The target is Glutaredoxin 2 from Micrococcales.

Target sequence: MMITVLTQESCPSCVNAKNTLAQLSDEYPLDVVEVPLASAEGRELANRVGIVFAPGILIDGELFSYGRLSEKKLRRHLSSLEWPATTVPTRKY

Starting minibinder sequence: GPYYKSAADQIRAFIKEAEKRGQKEIAEALKEALEIVEKYVDKKLDKQLSEELNSSYAIFADLVFNSPQGLASARNFVLAIANFFND

All structures and binding outcomes described here are computed rather than measured.

## Mutant 1: E51S

E51S leaves predicted binding about level with the starting design, which serves as the reference. In binder helix 3, E51 rests against target P12, whereas the shorter serine hydrogen-bonds to the backbone of target S10. One small contact apparently substitutes for the other, and the mutation is not kept.

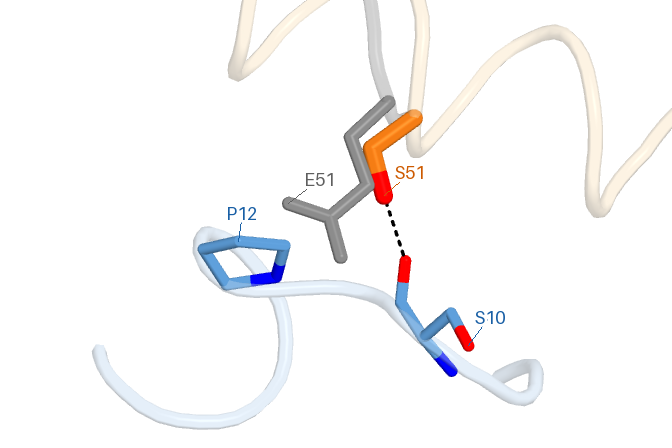
E51S beside target S10 and P12, with the old side chain gray, the new one orange and target residues blue. Here and below, any dashes link polar atoms that lie close in one sampled model; the discussion ignores those that don't recur across predictions.

## Mutant 2: Q48M

Q48M scores about the same as the reference and is set aside. Methionine preserves this helix 3 position's contact with target P12 but lacks the amide that hydrogen-bonds to target S13. Elsewhere, binder I81 comes to lie against target F53. The lost bond seems either dispensable or compensated.

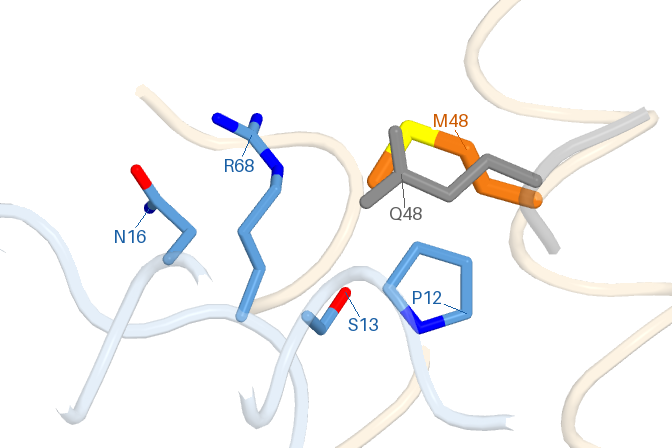
Q48M with target P12, S13, N16 and R68.

## Mutant 3: E52W

With E52W, predicted binding is weaker, so the reference stands. E52, in binder helix 3, fits against target C11, P12 and S13 and hydrogen-bonds to both the backbone and side chain of S13; its own backbone bonds to target Q8. The mutant cannot be placed reliably on the target. A bulky indole probably cannot reproduce this close polar fit.

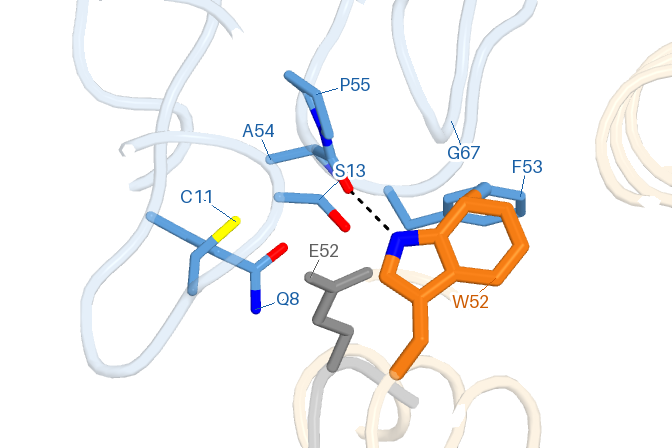
E52W among target Q8, C11, S13, F53 and A54.

## Mutant 4: S55K+L63F+F84L+D87M

The combination S55K+L63F+F84L+D87M scores below the reference and is dropped. In reference helix 3, S55 hydrogen-bonds to the backbone of target E9 and S10, and L63 touches target N47 and V52. Binder F84, in helix 4, engages target R68, while the terminal D87 only grazes the target. The mutant's binding geometry is uncertain, and no single mutation can be blamed.

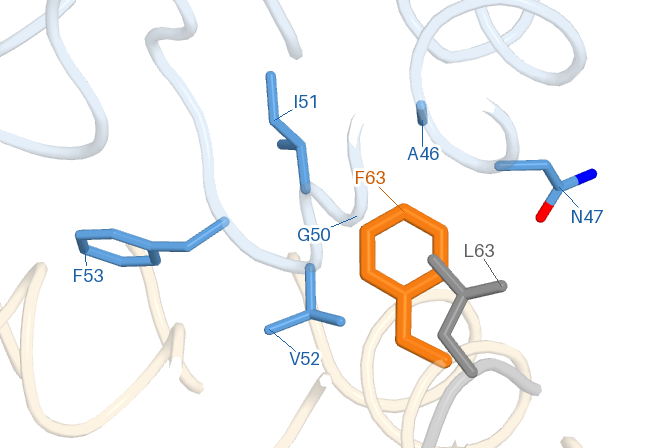
L63F, with the mutant overlaid on the reference pose, near target A46, N47 and V52.

## Mutant 5: Q48M+I59T+L63K+A80G

Predicted binding is essentially unchanged by Q48M+I59T+L63K+A80G, which is not adopted. In binder helix 3, M48 loses the hydrogen bond to target S13, and T59 gives up most of isoleucine's contact with target L37, R43 and V52. In helix 4, G80 scarcely reaches target F53 and Y66, both of which alanine touches. Binder K63 stays against target V52 and adds a hydrogen bond to target N47, which may offset these losses.

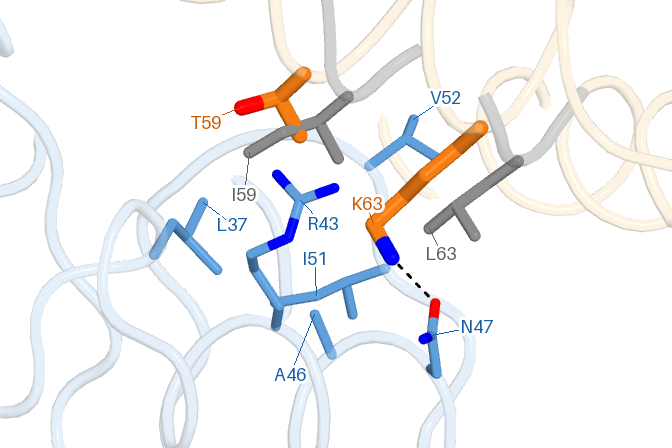
L63K and I59T with target L37, R43, N47 and V52.

## Mutant 6: A80Q

A80Q scores on a par with the reference, and alanine is retained. The longer side chain in helix 4 still meets target F53 and Y66, reaches target I51 and hydrogen-bonds to the target backbone at V52 and F53. Binder L79 and I81 also gain contacts, although binder I59 loses target V52. The cost of removing an amide from water may cancel the benefit of its new bonds.

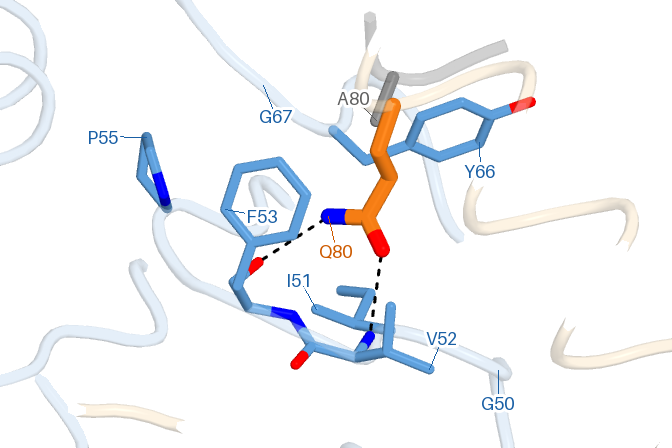
A80Q facing target I51, V52, F53 and Y66.

## Mutant 7: E52D+S73D+A80Y+F84L

E52D+S73D+A80Y+F84L weakens predicted binding and is discarded. No dependable complex emerges, so explanations are tentative. Aspartate may be too short for the bonds binder E52 makes to target S13. In helix 4, the other mutations put a charge near target V52, add bulk by target F53 and Y66, and remove the ring lying against target R68. Their effects cannot be separated.

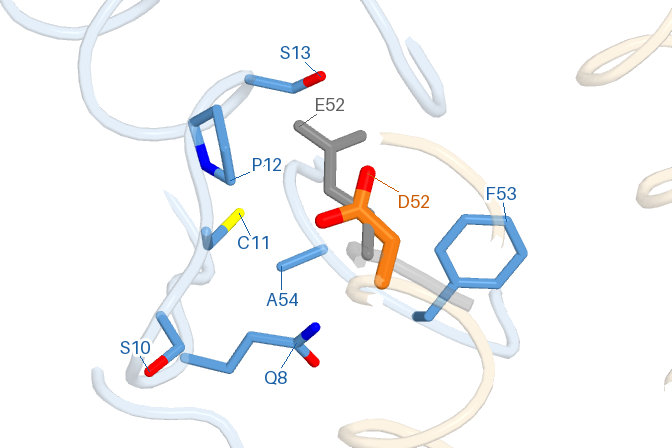
E52D with target Q8, C11, P12 and S13.

## Mutant 8: F60M

F60M makes no appreciable difference to predicted binding and is not carried forward. Both side chains reach from helix 3 to target V52, suggesting that this nonpolar contact does not require a ring. The hydrogen bond from binder S56 to target Q8 disappears without evident cost, as does the packing of binder I59 and F84 against target V52 and R68, respectively.

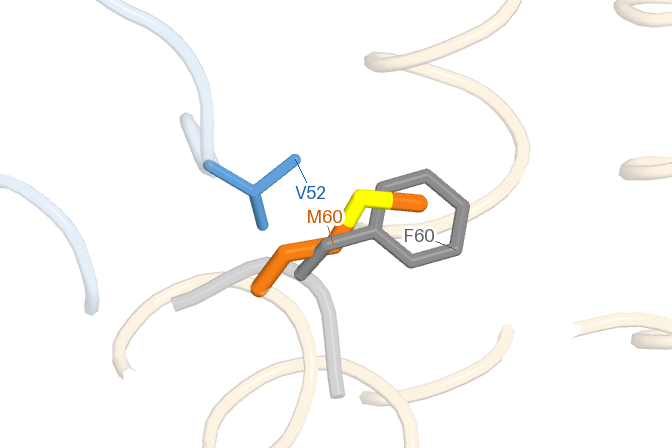
F60M next to target V52.

## Mutant 9: L49D+N76V+F84R+N86H

The mutant L49D+N76V+F84R+N86H scores below the reference, which stays in place. Its position on the target is unresolved. L49D, in helix 3, replaces a nonpolar partner of target F53 with a charge, and F84R, in helix 4, could repel target R68. N76V removes an amide that bonds to the backbone of target G50, and N86H alters a loop residue whose backbone bonds to target R68. Any of these could contribute.

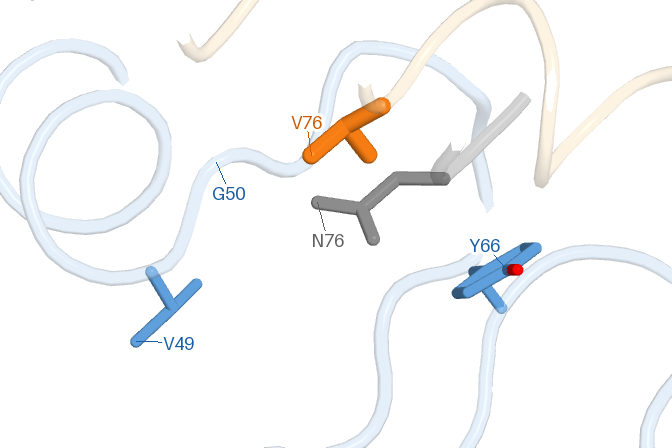
N76V near target V49, G50 and Y66.

## Mutant 10: I59F

With I59F, the design scores level with the reference, so isoleucine stays. The ring keeps this helix 3 position's contacts with target L37, R43 and V52 and adds target A46, while binder N76 settles against target G50. The site appears to have room for a larger hydrophobic group without rewarding it.

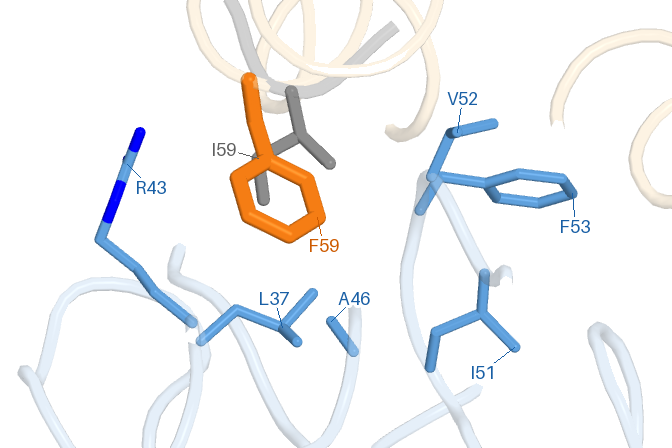
I59F among target L37, R43, A46 and V52.

## Mutant 11: Q48N+L53Y+N86Y+D87Q

Predicted binding is weaker for Q48N+L53Y+N86Y+D87Q, and none of these mutations is kept. In helix 3, Q48N shortens a side chain that bonds to target S13, and L53Y puts a larger, more polar group where leucine meets target F53. The other mutations alter the binder's tail near target R68. Crowding at target F53 is plausible, but the modelled complex is too uncertain to establish a cause.

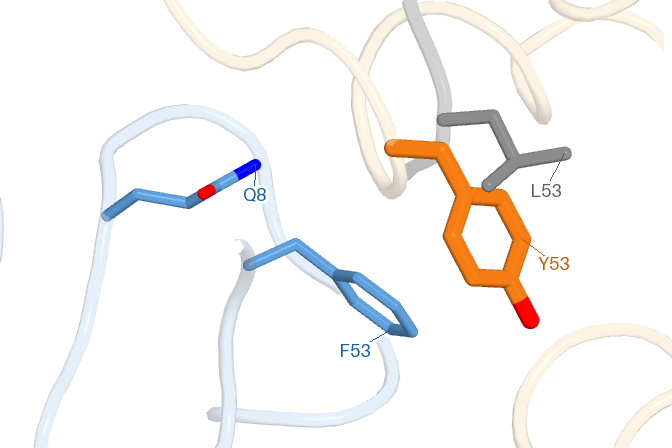
L53Y beside target Q8 and F53.

## Mutant 12: E52F

E52F scores below the reference and is rejected. As with tryptophan at this helix 3 position, no trustworthy binding arrangement is found. A phenyl ring cannot replace glutamate's hydrogen bonds to target S13, and both single mutants suggest that the site beside target C11 and P12 is poorly suited to aromatic bulk.

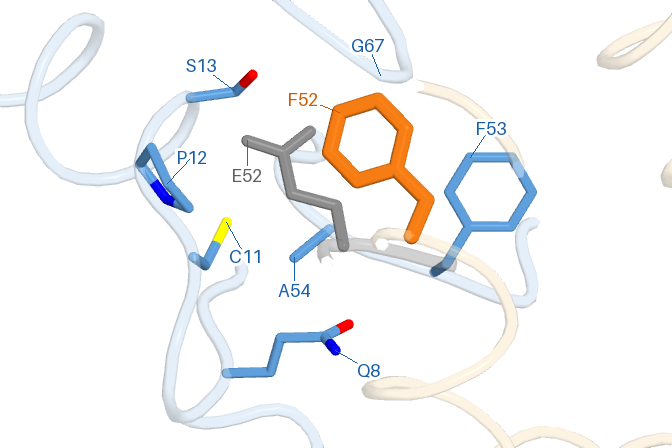
E52F with target C11, P12, S13 and F53.

## Mutant 13: Q48M+S55A+L63M+S73W

Q48M+S55A+L63M+S73W gives much stronger predicted binding and becomes the reference. In helix 3, where leucine touches only target N47 and V52, the flexible M63 also reaches target A46, G50 and I51. In helix 4, W73 lies against target G50, replacing a serine that hardly meets the target. Glycine leaves its backbone accessible, which can suit a flat ring.

Binder A55 trades serine's hydrogen bonds to target E9 and S10 for packing and a backbone hydrogen bond with target Q8. Binder M48 keeps target P12 but loses the bond to target S13. Elsewhere, binder L45 and I81 gain target R68 and F53, respectively, and binder N76 loosens from target Y66. Fuller coverage around target G50 may explain the gain, but only Q48M has been tested alone, with a neutral result.

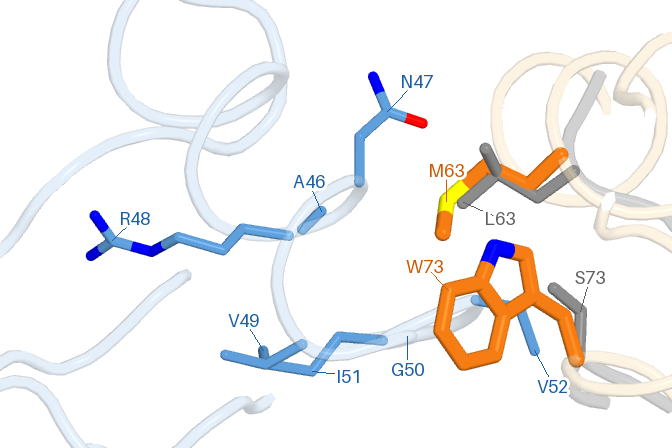
L63M and S73W along target A46, N47, V49, G50, I51 and V52.

## Mutant 14: I59M

I59M scores much like the new reference and is not retained. This helix 3 position keeps target V52 and exchanges target R43 for L37, while the hydrogen bond from binder S56 moves from target Q8 to the backbone of target V52. Together with I59F, this suggests tolerance for different hydrophobic shapes.

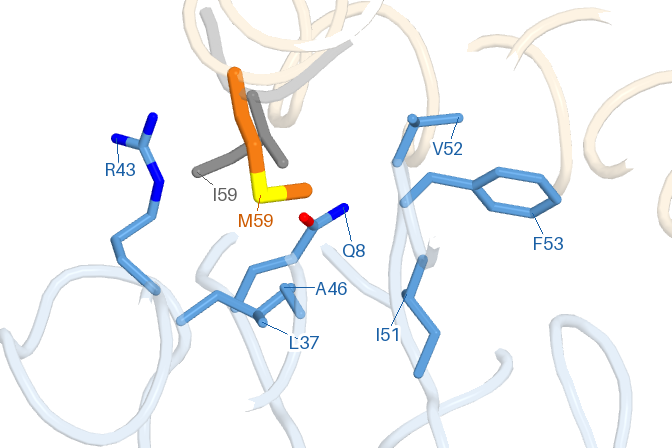
I59M with target Q8, L37, R43 and V52.

## Mutant 15: I59M+N76I+A80F+F84W

I59M+N76I+A80F+F84W scores far below the reference and is discarded. Its contacts cannot be assigned with confidence. Because I59M alone is neutral, suspicion falls on helix 4, where N76I changes a marginal contact and the other mutations enlarge side chains already touching target F53, Y66 and R68. Crowding is possible, although the tolerance of A80Q argues against added size at binder position 80 always being harmful.

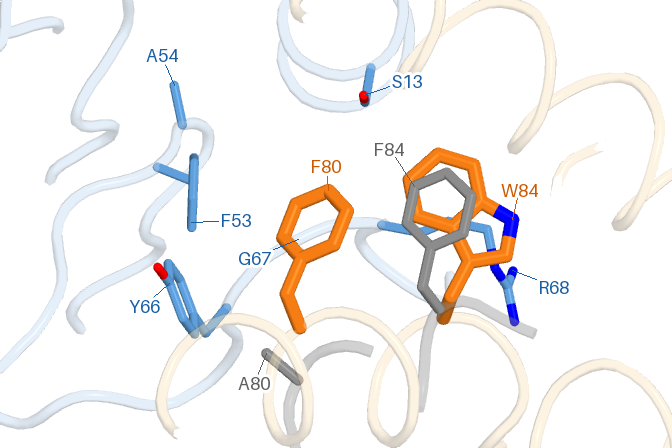
F84W and A80F facing target F53, Y66, G67 and R68.

## Mutant 16: N76W

Under N76W, predicted binding is weaker, and the reference is unchanged. The helix 4 asparagine only brushes target V49, G50 and Y66, whereas tryptophan presses against the target's L63 and Y66. These added contacts do not explain the decline.

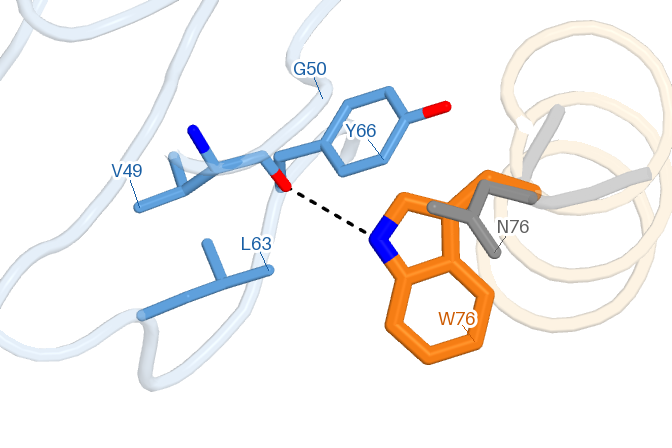
N76W with target V49, G50, L63 and Y66.

## Mutant 17: E52Q

E52Q scores far above the reference and replaces it. In helix 3, glutamine preserves glutamate's contacts with target C11, P12 and S13, including the hydrogen bonds to S13, and adds bonds to the backbone of target A54 and G67. The side chains are similar in size, but an amide can donate hydrogen bonds as well as accept them. It probably satisfies backbone carbonyls that a carboxylate cannot, while avoiding the cost of burying a charge.

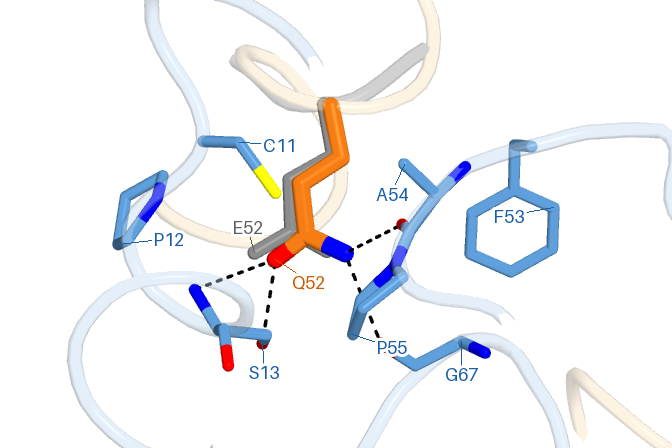
E52Q among target C11, P12, S13, A54 and G67.

## Mutant 18: W73E

Predicted binding becomes weaker with W73E, so tryptophan is kept. In the current reference, the helix 4 indole covers target V49 and G50; glutamate reaches only G50. The smaller, charged group likely matches this nonpolar patch less well, supporting a contribution from binder W73.

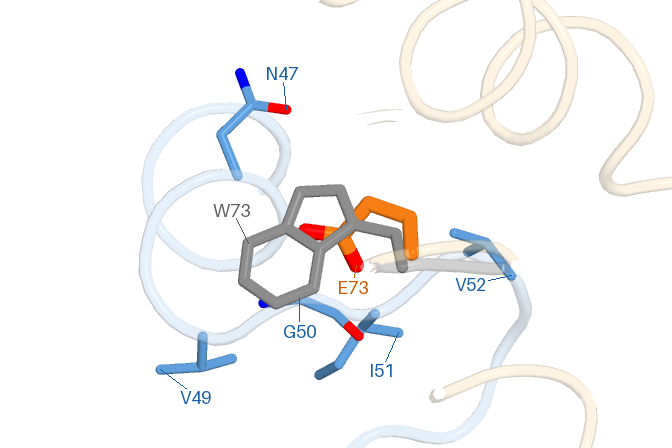
W73E beside target V49, G50 and V52.

## Mutant 19: F84E

F84E makes predicted binding far weaker and is not adopted. The helix 4 position keeps its backbone hydrogen bond to target R68 and gains a salt bridge to target K73, but loses the ring's packing against target G67 and R68, which binder F85 takes up. Farther away, binder Q52 loses its bond to the backbone of target S13, and binder M48 and I81 part from target P12 and F53, respectively. The ring may help seat the whole interface in a way the salt bridge cannot.

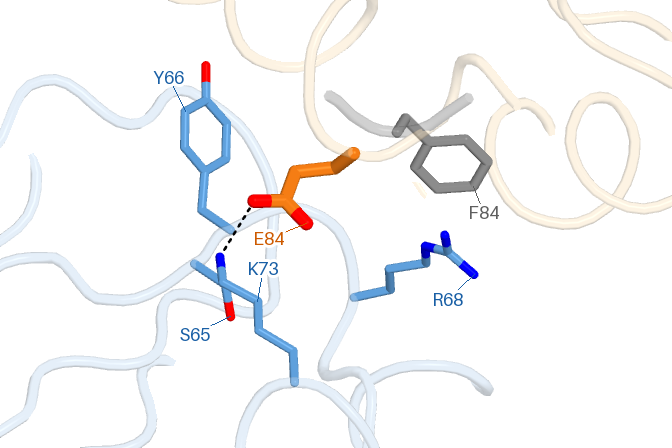
F84E, with the reference binder overlaid on the mutant pose, near target Y66, R68 and K73.

## Final design

The best design is mutant 17, which carries Q48M+E52Q+S55A+L63M+S73W relative to the start. It scores far above the starting design, and its interface is predicted with confidence.

Final sequence: GPYYKSAADQIRAFIKEAEKRGQKEIAEALKEALEIVEKYVDKKLDKMLSEQLNASYAIFADMVFNSPQGLAWARNFVLAIANFFND

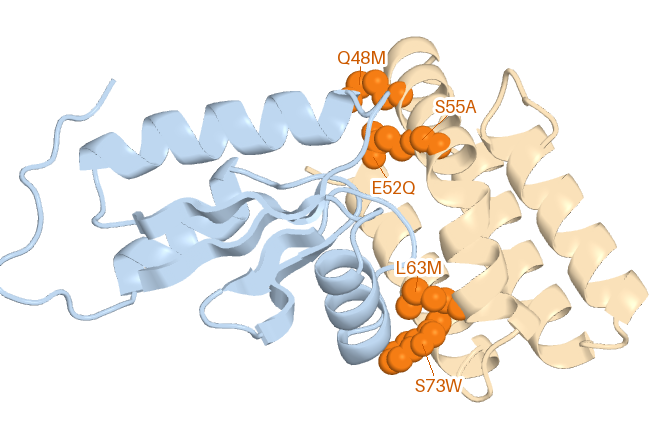
The final complex, with the target pale blue, the binder pale orange and side chains that differ from the start as orange spheres.

## What the predictions favor

The predictions favor a neutral polar anchor flanked by hydrophobic contacts from binder helices 3 and 4. The clearest preference is glutamine at binder position 52, bonding to target S13, A54 and G67. Rings are preferred over glutamate at binder F84, against target G67 and R68, and at binder W73, over target V49 and G50. Binder M48, A55 and M63 are supported only as part of a group, with M63 spreading across the target surface from A46 to V52.

Nonpolar binder residues L49, L53, F77, A80 and I81 surround target F53, while binder positions 59 and 60 accept alternative hydrophobic side chains against target V52. Binder S56 and D62 supply polar contacts to target Q8 and R43, respectively, though neither is tested by mutation.

On the binder, the predictions argue against aromatic residues at position 52, tryptophan at 76 and glutamate at 73 or 84. Extra contacts alone, as A80Q and N76W illustrate, do not ensure stronger predicted binding.